User: A tryptophan sits near the C terminus of my target, a Brassica reverse transcriptase zinc-binding domain-containing protein. What would help an antibody Fv bind around it?

Target: MAESRNHLFFECPYSWNVWTEIAAKCNLSPNQSWDQILLDLQALRCCRPQKLLSILACQCVIYLLWTERNNRLHRQIFRPPDSVTSSVSGTIRSKIAALRDQPRLSSSMFAIWLA

Starting antibody: VH: QVQLKESGPGLVAPSQSLSITCTVSGFSLTSYNVHWVRQPPGKGLEWLGVIKSDGDTYYNSALMSRVSISKDNSKSQVFLKMKSLQTDDTAMYYCARAGDPYYESFGLFDYWGQGTSVTVSS VL: QAVVTQESALTTSPGETVTLTCRSSTGAITDLDLVNWVQEKPDHLFTGLIGGTSNRLPGVPARFSGSLIGDKAALTITGAQTEDEAIYFCALAIDENLVFGGGTKLTVL

Structure prediction before any mutation:
């Protein structure tokens, strides 16, 4: 029941709008299949900074979509997709900056983010 | 055909503000990031900042208190504003488009405008 | 204050192979870095050449290639042509800033 309702939310146009915007910012091809996205992440042959950014972006999107779903269910709070996308973008930026023990990796991920 | 063209005031007095407009064609500002770069006379290039396709902005940390970038997607225009100009802000100012996200080239500065000259002088 | 250093000037001849280098004051440039190369021709004509250290941008002639050599990034022109006379800049990200090198003036005689 709850699992089935979560699948409907994660596969709805709202969720794909958020993913598509974030994927574009990370230089990823847009894809509207979570199964294919996971396969693409597993098969990434790109440089390590792009691979890590892609994985990070996917984790951030899933987490913030899950948070939005819970807010709708339990608090009756609705955010437009642009608001969630902005929160995801800010979270990604903060996590890149938090890699200060690996400043070259952090800088490379930042360059991809700005490309 | 991708094109960018800068338009600015030419001459600005010290302590005044600068406004430059980058007018683009051949691509959508909702799909590409646009950078601002300057080149002082006889010197190298200095990155000023970027506006991303979604409107988020990032700035050179040395200049961020004085630099603001915005855009109007419907008019295909990107705007650079700088405050408190001094004579060492004299430079050629350029806008540059980043790469196509689908090609994964990781290009930051693929296409450039011809630049606009700004002189800060009393 | 990160500094990106390039040769100030190099001279080559048509048909020769020439290599320009790019060094960071913050340490070795490695396969984790994503170096861009940009060409400036006379009258402020700027064009992107290389992204991601080795990825030739669309429309860039095949004689241009990017690589790593030791602790530096490198731009190699294989079979230089007279129209390749230009100033070449590298750029990379350092501490959430995009930093350009000082530029190399390439003369083709």
């Amino acid at each position: 029941m709850a699992e089935s309702r979560n699948h409907l939310f994660f596969e709805c146009p709202y969720s794909w709008n958020v993913w598509t915007e974030i994927a574009a910012k990370c230089n990823l091809s847009p894809n509207q299949s979570w199964d294919q996205i996971l396969l693409d992440l597993q098969a990434l042959r790109c440089c390590r900074p792009q691979k890590l950014l892609s994985i990070l972006a996917c984790q951030c999107v899933i987490y913030l979509l899950w948070t939005e779903r819970n807010n709708r269910l339990h608090r009756q709070i609705f955010r437009p997709p642009d608001s969630v996308t902005s929160s995801v973008s800010g979270t990604i930026r903060s996590k890149i900056a938090a890699l200060r023990d690996q400043p070259r990796l952090s800088s490379s991920m930042f360059a991809i983010w700005l490309a | 055909q991708v094109q960018l063209k800068e338009s600015g005031p030419g001459l600005v007095a010290p302590s005044q503000s600068l406004s430059i407009t980058c007018t683009v064609s051949g691509f959508s500002l909702t799909s590409y990031n646009v950078h601002w770069v300057r080149q002082p006379p006889g010197k190298g290039l200095e990155w000023l900042g970027v506006i991303k396709s979604d409107g988020d902005t990032y700035y050179n940390s040395a200049l961020m208190s004085r630099v603001s970038i915005s855009k109007d997607n419907s008019k295909s225009q990107v705007f650079l504003k700088m405050k408190s100009l001094q004579t060492d802000d004299t430079a050629m100012y350029y806008c540059a488009r980043a790469g196509d996200p689908y090609y994964e080239s990781f290009g930051l500065f693929d296409y450039w405008g011809q630049g606009t000259s700004v002189t800060v002088s009393s | 204050q990160a500094v990106v250093t390039q040769e100030s000037a190099l001279t080559t001849s048509p048909g020769e192979t020439v290599t320009l280098t790019c060094r960071s004051s913050t340490g070795a440039i490695t396969d984790l870095d994503l170096v861009n190369w940009v060409q400036e021709k006379p009258d402020h004509l700027f064009t992107g050449l290389i992204g991601g250290t080795s990825n030739r941008l669309p429309g860039v002639p095949a004689r241009f290639s990017g690589s790593l050599i030791g602790d530096k990034a490198a731009l190699t022109i294989t079979g230089a042509q007279t129209e390749d006379e230009a100033i070449y800049f590298c750029a990379l990200a350092i501490d959430e800033n995009l930093v350009f090198g000082g530029g190399t003036k390439l003369t083709v005689l």

Advisor: All the structures and binding outcomes here are computed, and none is measured. H: and L: mark the antibody's heavy and light chains, each numbered sequentially; residues without a prefix are the target's.

User: The first trial combines H:lysine 52 to arginine, H:tyrosine 58 to arginine, H:leucine 108 to isoleucine and L:glycine 27 to histidine. What happens?

Advisor: The starting antibody has no reliable placement on the target, so its contacts are unknown. Predicted affinity falls. The variant cannot be placed either, and no single mutation can be blamed.

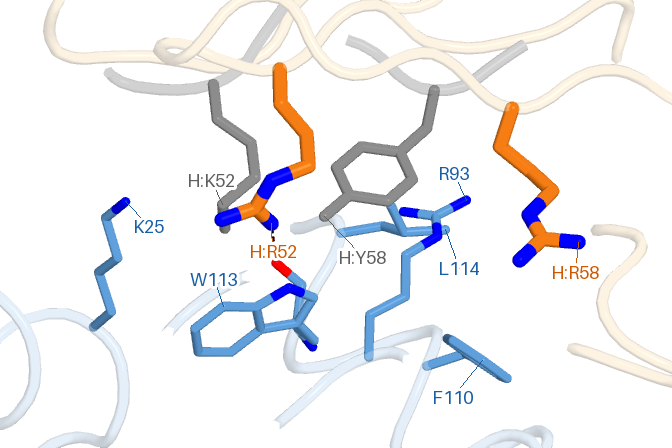
H:lysine 52 and H:tyrosine 58 to arginine, with old side chains gray, new ones orange, and target residues including Lys25 and Trp113 blue. Here and below, any dashes link polar atoms that lie close in one sampled model; the text goes by what most predictions agree on, which may be fewer bonds.

User: What about L:alanine 93 to glutamine, in CDR-L3?

Advisor: Computed binding goes down against the start. The longer side chain may be hard to accommodate.

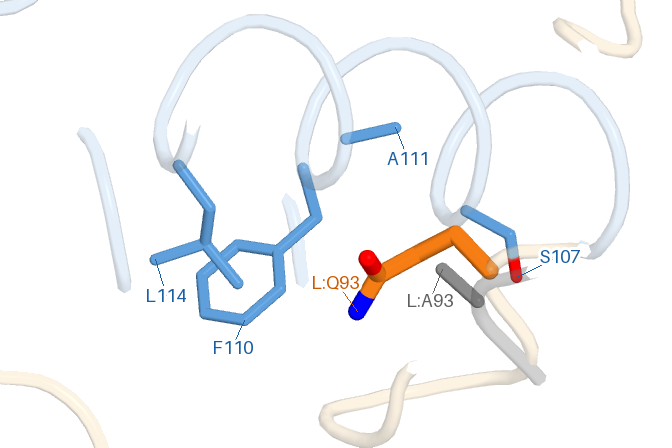
L:alanine 93 to glutamine, with Ser107 and Phe110.

User: And H:lysine 52 to histidine, in CDR-H2?

Advisor: Predicted binding is essentially unchanged, suggesting that lysine's charge adds little here. The start remains the running best.

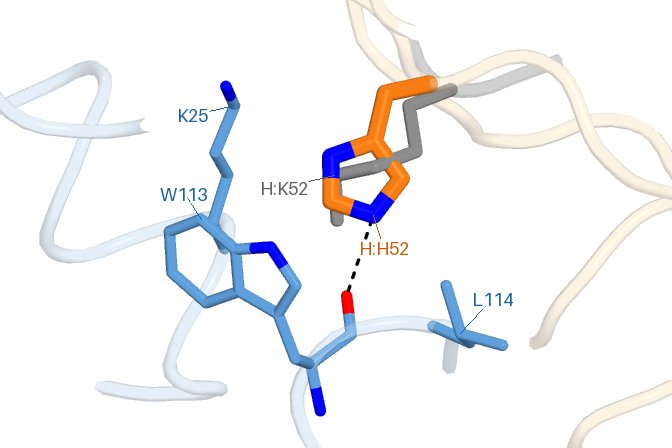
H:lysine 52 to histidine, with Lys25 and Trp113.

User: Suppose H:alanine 98 to tyrosine comes with L:glycine 27 to aspartate, L:aspartate 95 to tyrosine and L:glutamate 96 to valine?

Advisor: Predicted affinity is lower. Bulk and charge change across three loops, and their effects cannot be separated.

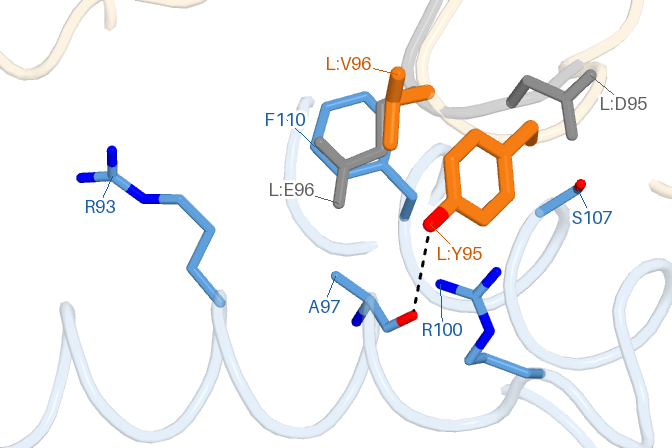
L:aspartate 95 to tyrosine and L:glutamate 96 to valine, with Arg93, Ser107 and Phe110.

User: How does H:leucine 108 to glutamate fare, in CDR-H3?

Advisor: It reduces predicted binding, perhaps by putting a charge where a nonpolar side chain fits.

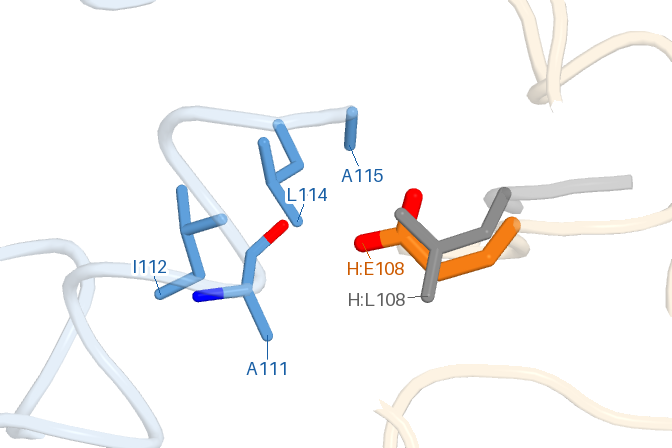
H:leucine 108 to glutamate, with Ala111 and Ala115.

User: What does H:tyrosine 58 to lysine do in CDR-H2?

Advisor: Predicted affinity falls. Either the lost ring or the added charge could be responsible.

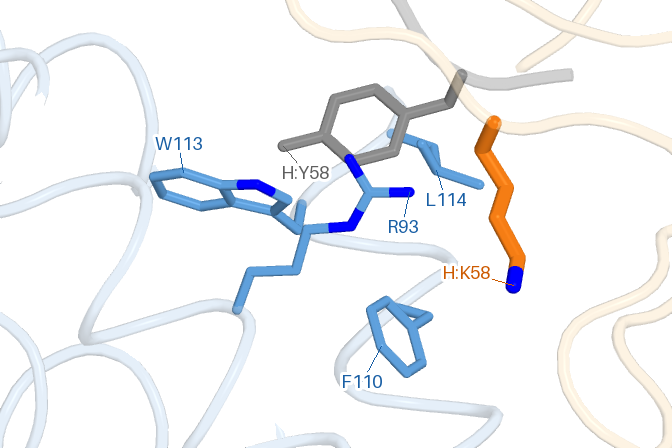
H:tyrosine 58 to lysine, with Arg93 and Phe110.

User: And L:leucine 32 to glycine, in CDR-L1?

Advisor: Computed binding stays about level, so the leucine side chain probably contributes little. Glycine is not kept.

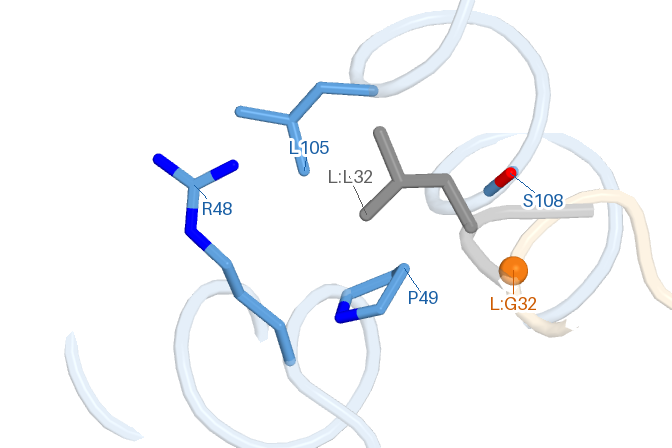
L:leucine 32 to glycine, with Arg48 and Leu105.

User: In the same loop, what about L:leucine 34 to valine?

Advisor: Predicted affinity hardly moves. A shorter hydrophobic side chain seems tolerated, but leucine stays.

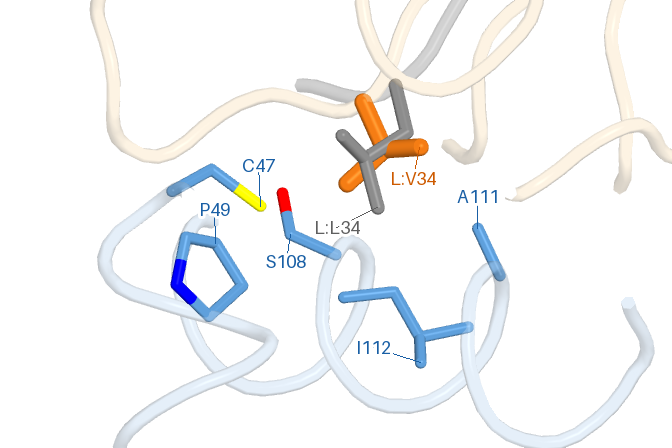
L:leucine 34 to valine, with Ser108 and Ile112.

User: What follows from H:tyrosine 58 to glutamine?

Advisor: Predicted binding is reduced. Since neutral glutamine and charged lysine both lose ground, the missing aromatic ring is a plausible common cause.

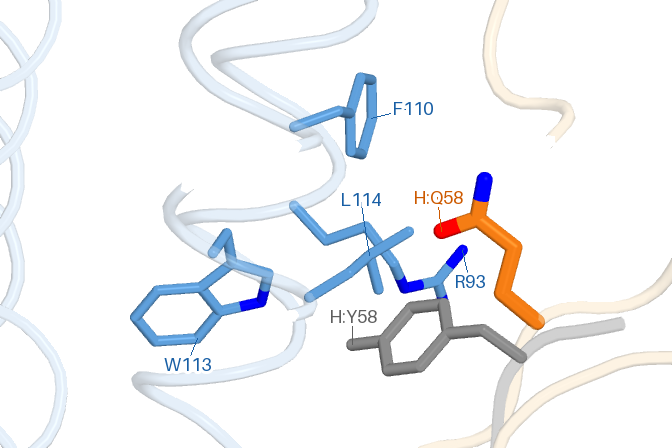
H:tyrosine 58 to glutamine, with Phe110 and Trp113.

User: And H:phenylalanine 106 to glutamate, in CDR-H3?

Advisor: Computed binding goes down. A carboxylate is costly to bury and may substitute poorly for a hydrophobic ring.

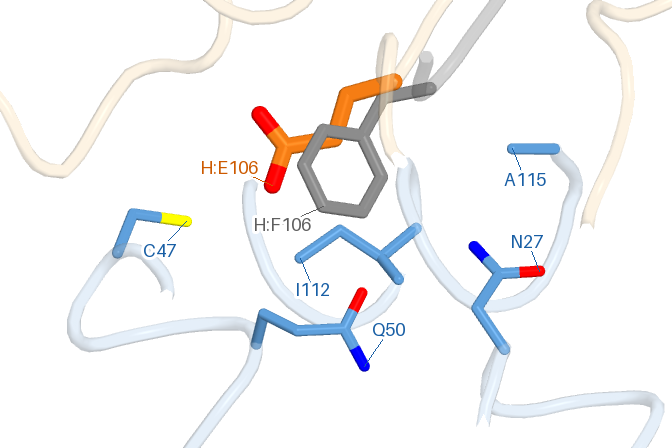
H:phenylalanine 106 to glutamate, with Cys47, Gln50 and Ile112.

User: How about H:valine 50 to tyrosine, in CDR-H2?

Advisor: Predicted affinity is lower, possibly through crowding. No variant so far has a dependable pose, so these explanations rest on chemistry alone. The running best is still the start.

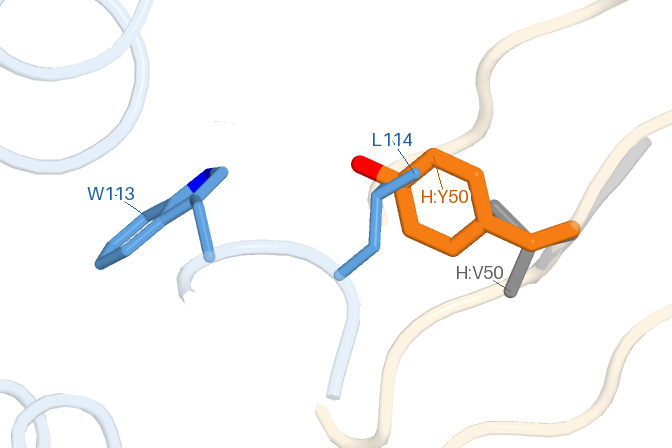
H:valine 50 to tyrosine, with Trp113 and Leu114.

User: What happens with L:leucine 32 to aspartate?

Advisor: The leucine has no known partners. Predicted affinity rises, and this variant becomes the running best. A pose now emerges in which L:Asp32 forms a salt bridge with Arg48 and a backbone hydrogen bond to Ser108. Because glycine makes little difference here, the gain likely comes from adding the carboxylate rather than removing leucine.

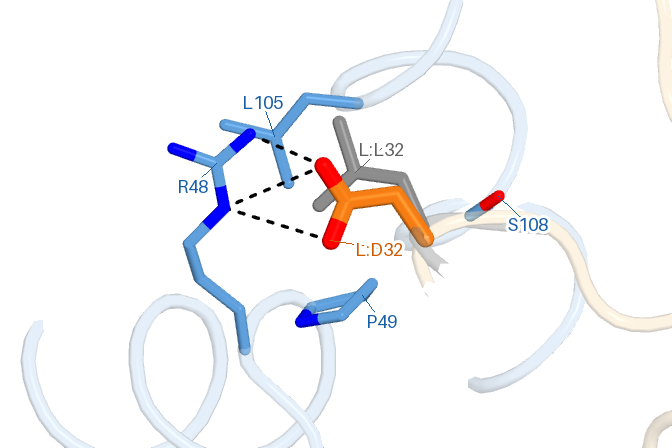
L:leucine 32 to aspartate, with Arg48 and Ser108.

User: With that aspartate kept, what does H:alanine 98 to arginine do?

Advisor: The alanine, at the base of CDR-H3, rests against the target's last residue, Ala115. Computed binding goes up sharply, and the mutation is carried forward. H:Arg98 keeps that contact and hydrogen-bonds to the backbones of Ile112 and Ala115. A long, positive side chain probably suits the exposed carbonyl oxygens where this helix ends.

The antibody also shifts. H:Asn33 and H:His35 settle against Ala115, and L:Thr26 hydrogen-bonds to Arg104. Meanwhile H:Asn33 loses its bond to the Leu114 backbone, H:Val50 leaves Leu114, and H:Tyr58 leaves Phe110. The gain may therefore involve more than arginine's own bonds.

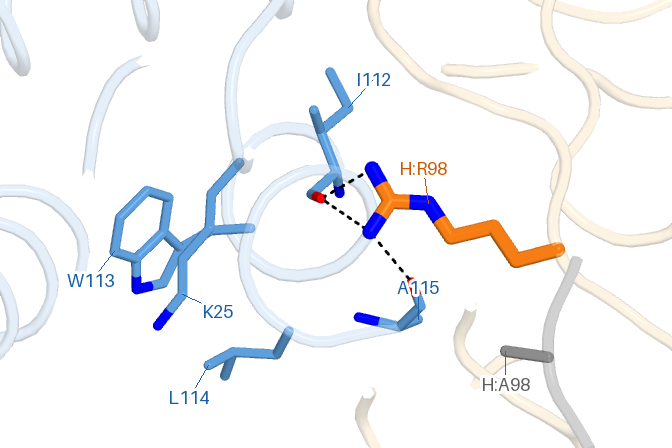
H:alanine 98 to arginine, with Ile112 and Ala115.

User: What if CDR-H3 then takes H:arginine 98 to lysine, H:tyrosine 103 to serine, H:glutamate 104 to arginine and H:aspartate 110 to tyrosine?

Advisor: Beforehand, H:Arg98 holds Ile112 and Ala115, H:Tyr103 only grazes Asn27, and neither acidic residue has a lasting target contact. Predicted binding is greatly improved over the running best, and all four mutations stay.

H:Lys98 still lies against Ala115 but lacks arginine's hydrogen bonds. H:Ser103 bonds through its backbone to Asn27, while H:Arg104 bonds to the Asn27 backbone and leans on Gln50. H:Tyr110 has no consistent target partner, so contacts do not explain any part it plays.

The pose moves again. H:Asn33 and H:His35 hydrogen-bond to the Leu114 backbone, and framework residue H:Trp47 meets that leucine. Contacts lapse between H:His35 and Ala115, H:Lys52 and Leu114, and L:Thr26 and Arg104. The new bonds around Asn27 and Leu114 may explain the gain, but no individual mutation can take the credit.

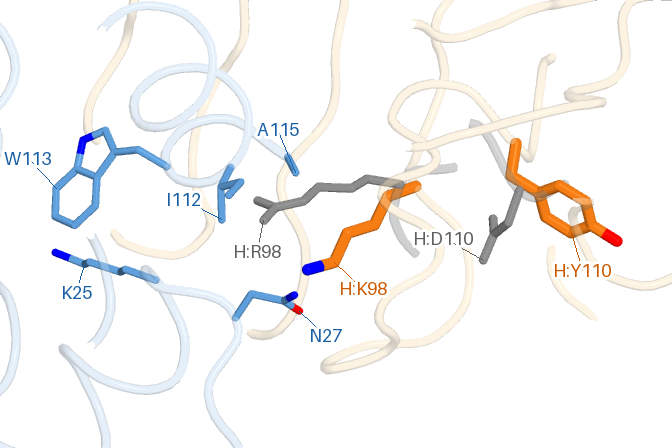
H:arginine 98 to lysine and H:aspartate 110 to tyrosine, with Asn27, Ile112 and Ala115.

User: Which design is best overall?

Advisor: That one, with predicted affinity far higher than the start's and a confidently modelled interface. It carries L:Asp32, H:Lys98, H:Ser103, H:Arg104 and H:Tyr110.

Final antibody: VH: QVQLKESGPGLVAPSQSLSITCTVSGFSLTSYNVHWVRQPPGKGLEWLGVIKSDGDTYYNSALMSRVSISKDNSKSQVFLKMKSLQTDDTAMYYCARKGDPYSRSFGLFYYWGQGTSVTVSS VL: QAVVTQESALTTSPGETVTLTCRSSTGAITDDDLVNWVQEKPDHLFTGLIGGTSNRLPGVPARFSGSLIGDKAALTITGAQTEDEAIYFCALAIDENLVFGGGTKLTVL

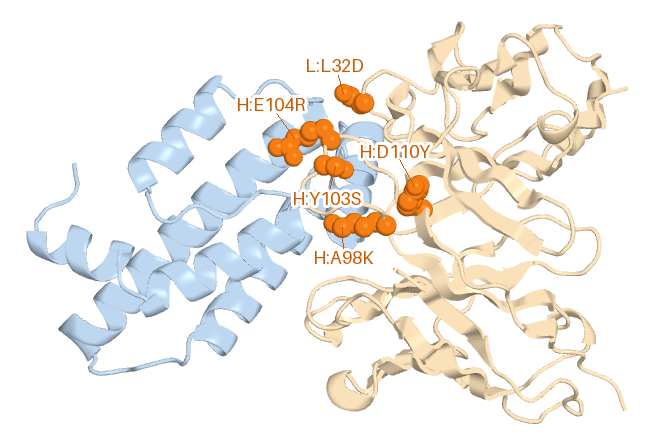
The final complex, with the target pale blue, the antibody pale orange, and side chains that differ from the start as orange spheres.

User: So what does this target want from a binder?

Advisor: The predictions favor enclosing its C-terminal helix with hydrophobic side chains and offering hydrogen bonds to the backbone at its end. H:Trp47, H:Val50 and H:Tyr58 surround Leu114, with the tyrosine also bonding to Trp113. H:Phe106 and L:Leu34 cover Ile112, H:Leu108 meets Ala111 and Ala115, and H:Asn33, H:His35 and H:Lys52 bond to the target's backbone.

The clearest single-mutation evidence supports an acid at L:32, facing Arg48, and a long, positive side chain at H:98, beside Ala115, though only arginine is tested there alone. The final model also features CDR-H3 hydrogen bonds to Asn27, and salt bridges from H:Asp54 to Lys25 and L:Glu96 to Arg93.

On the weaker evidence of variants without a settled pose, the predictions favor keeping the ring at H:58, avoiding glutamate at H:106 and H:108, and avoiding extra bulk at H:50 and L:93.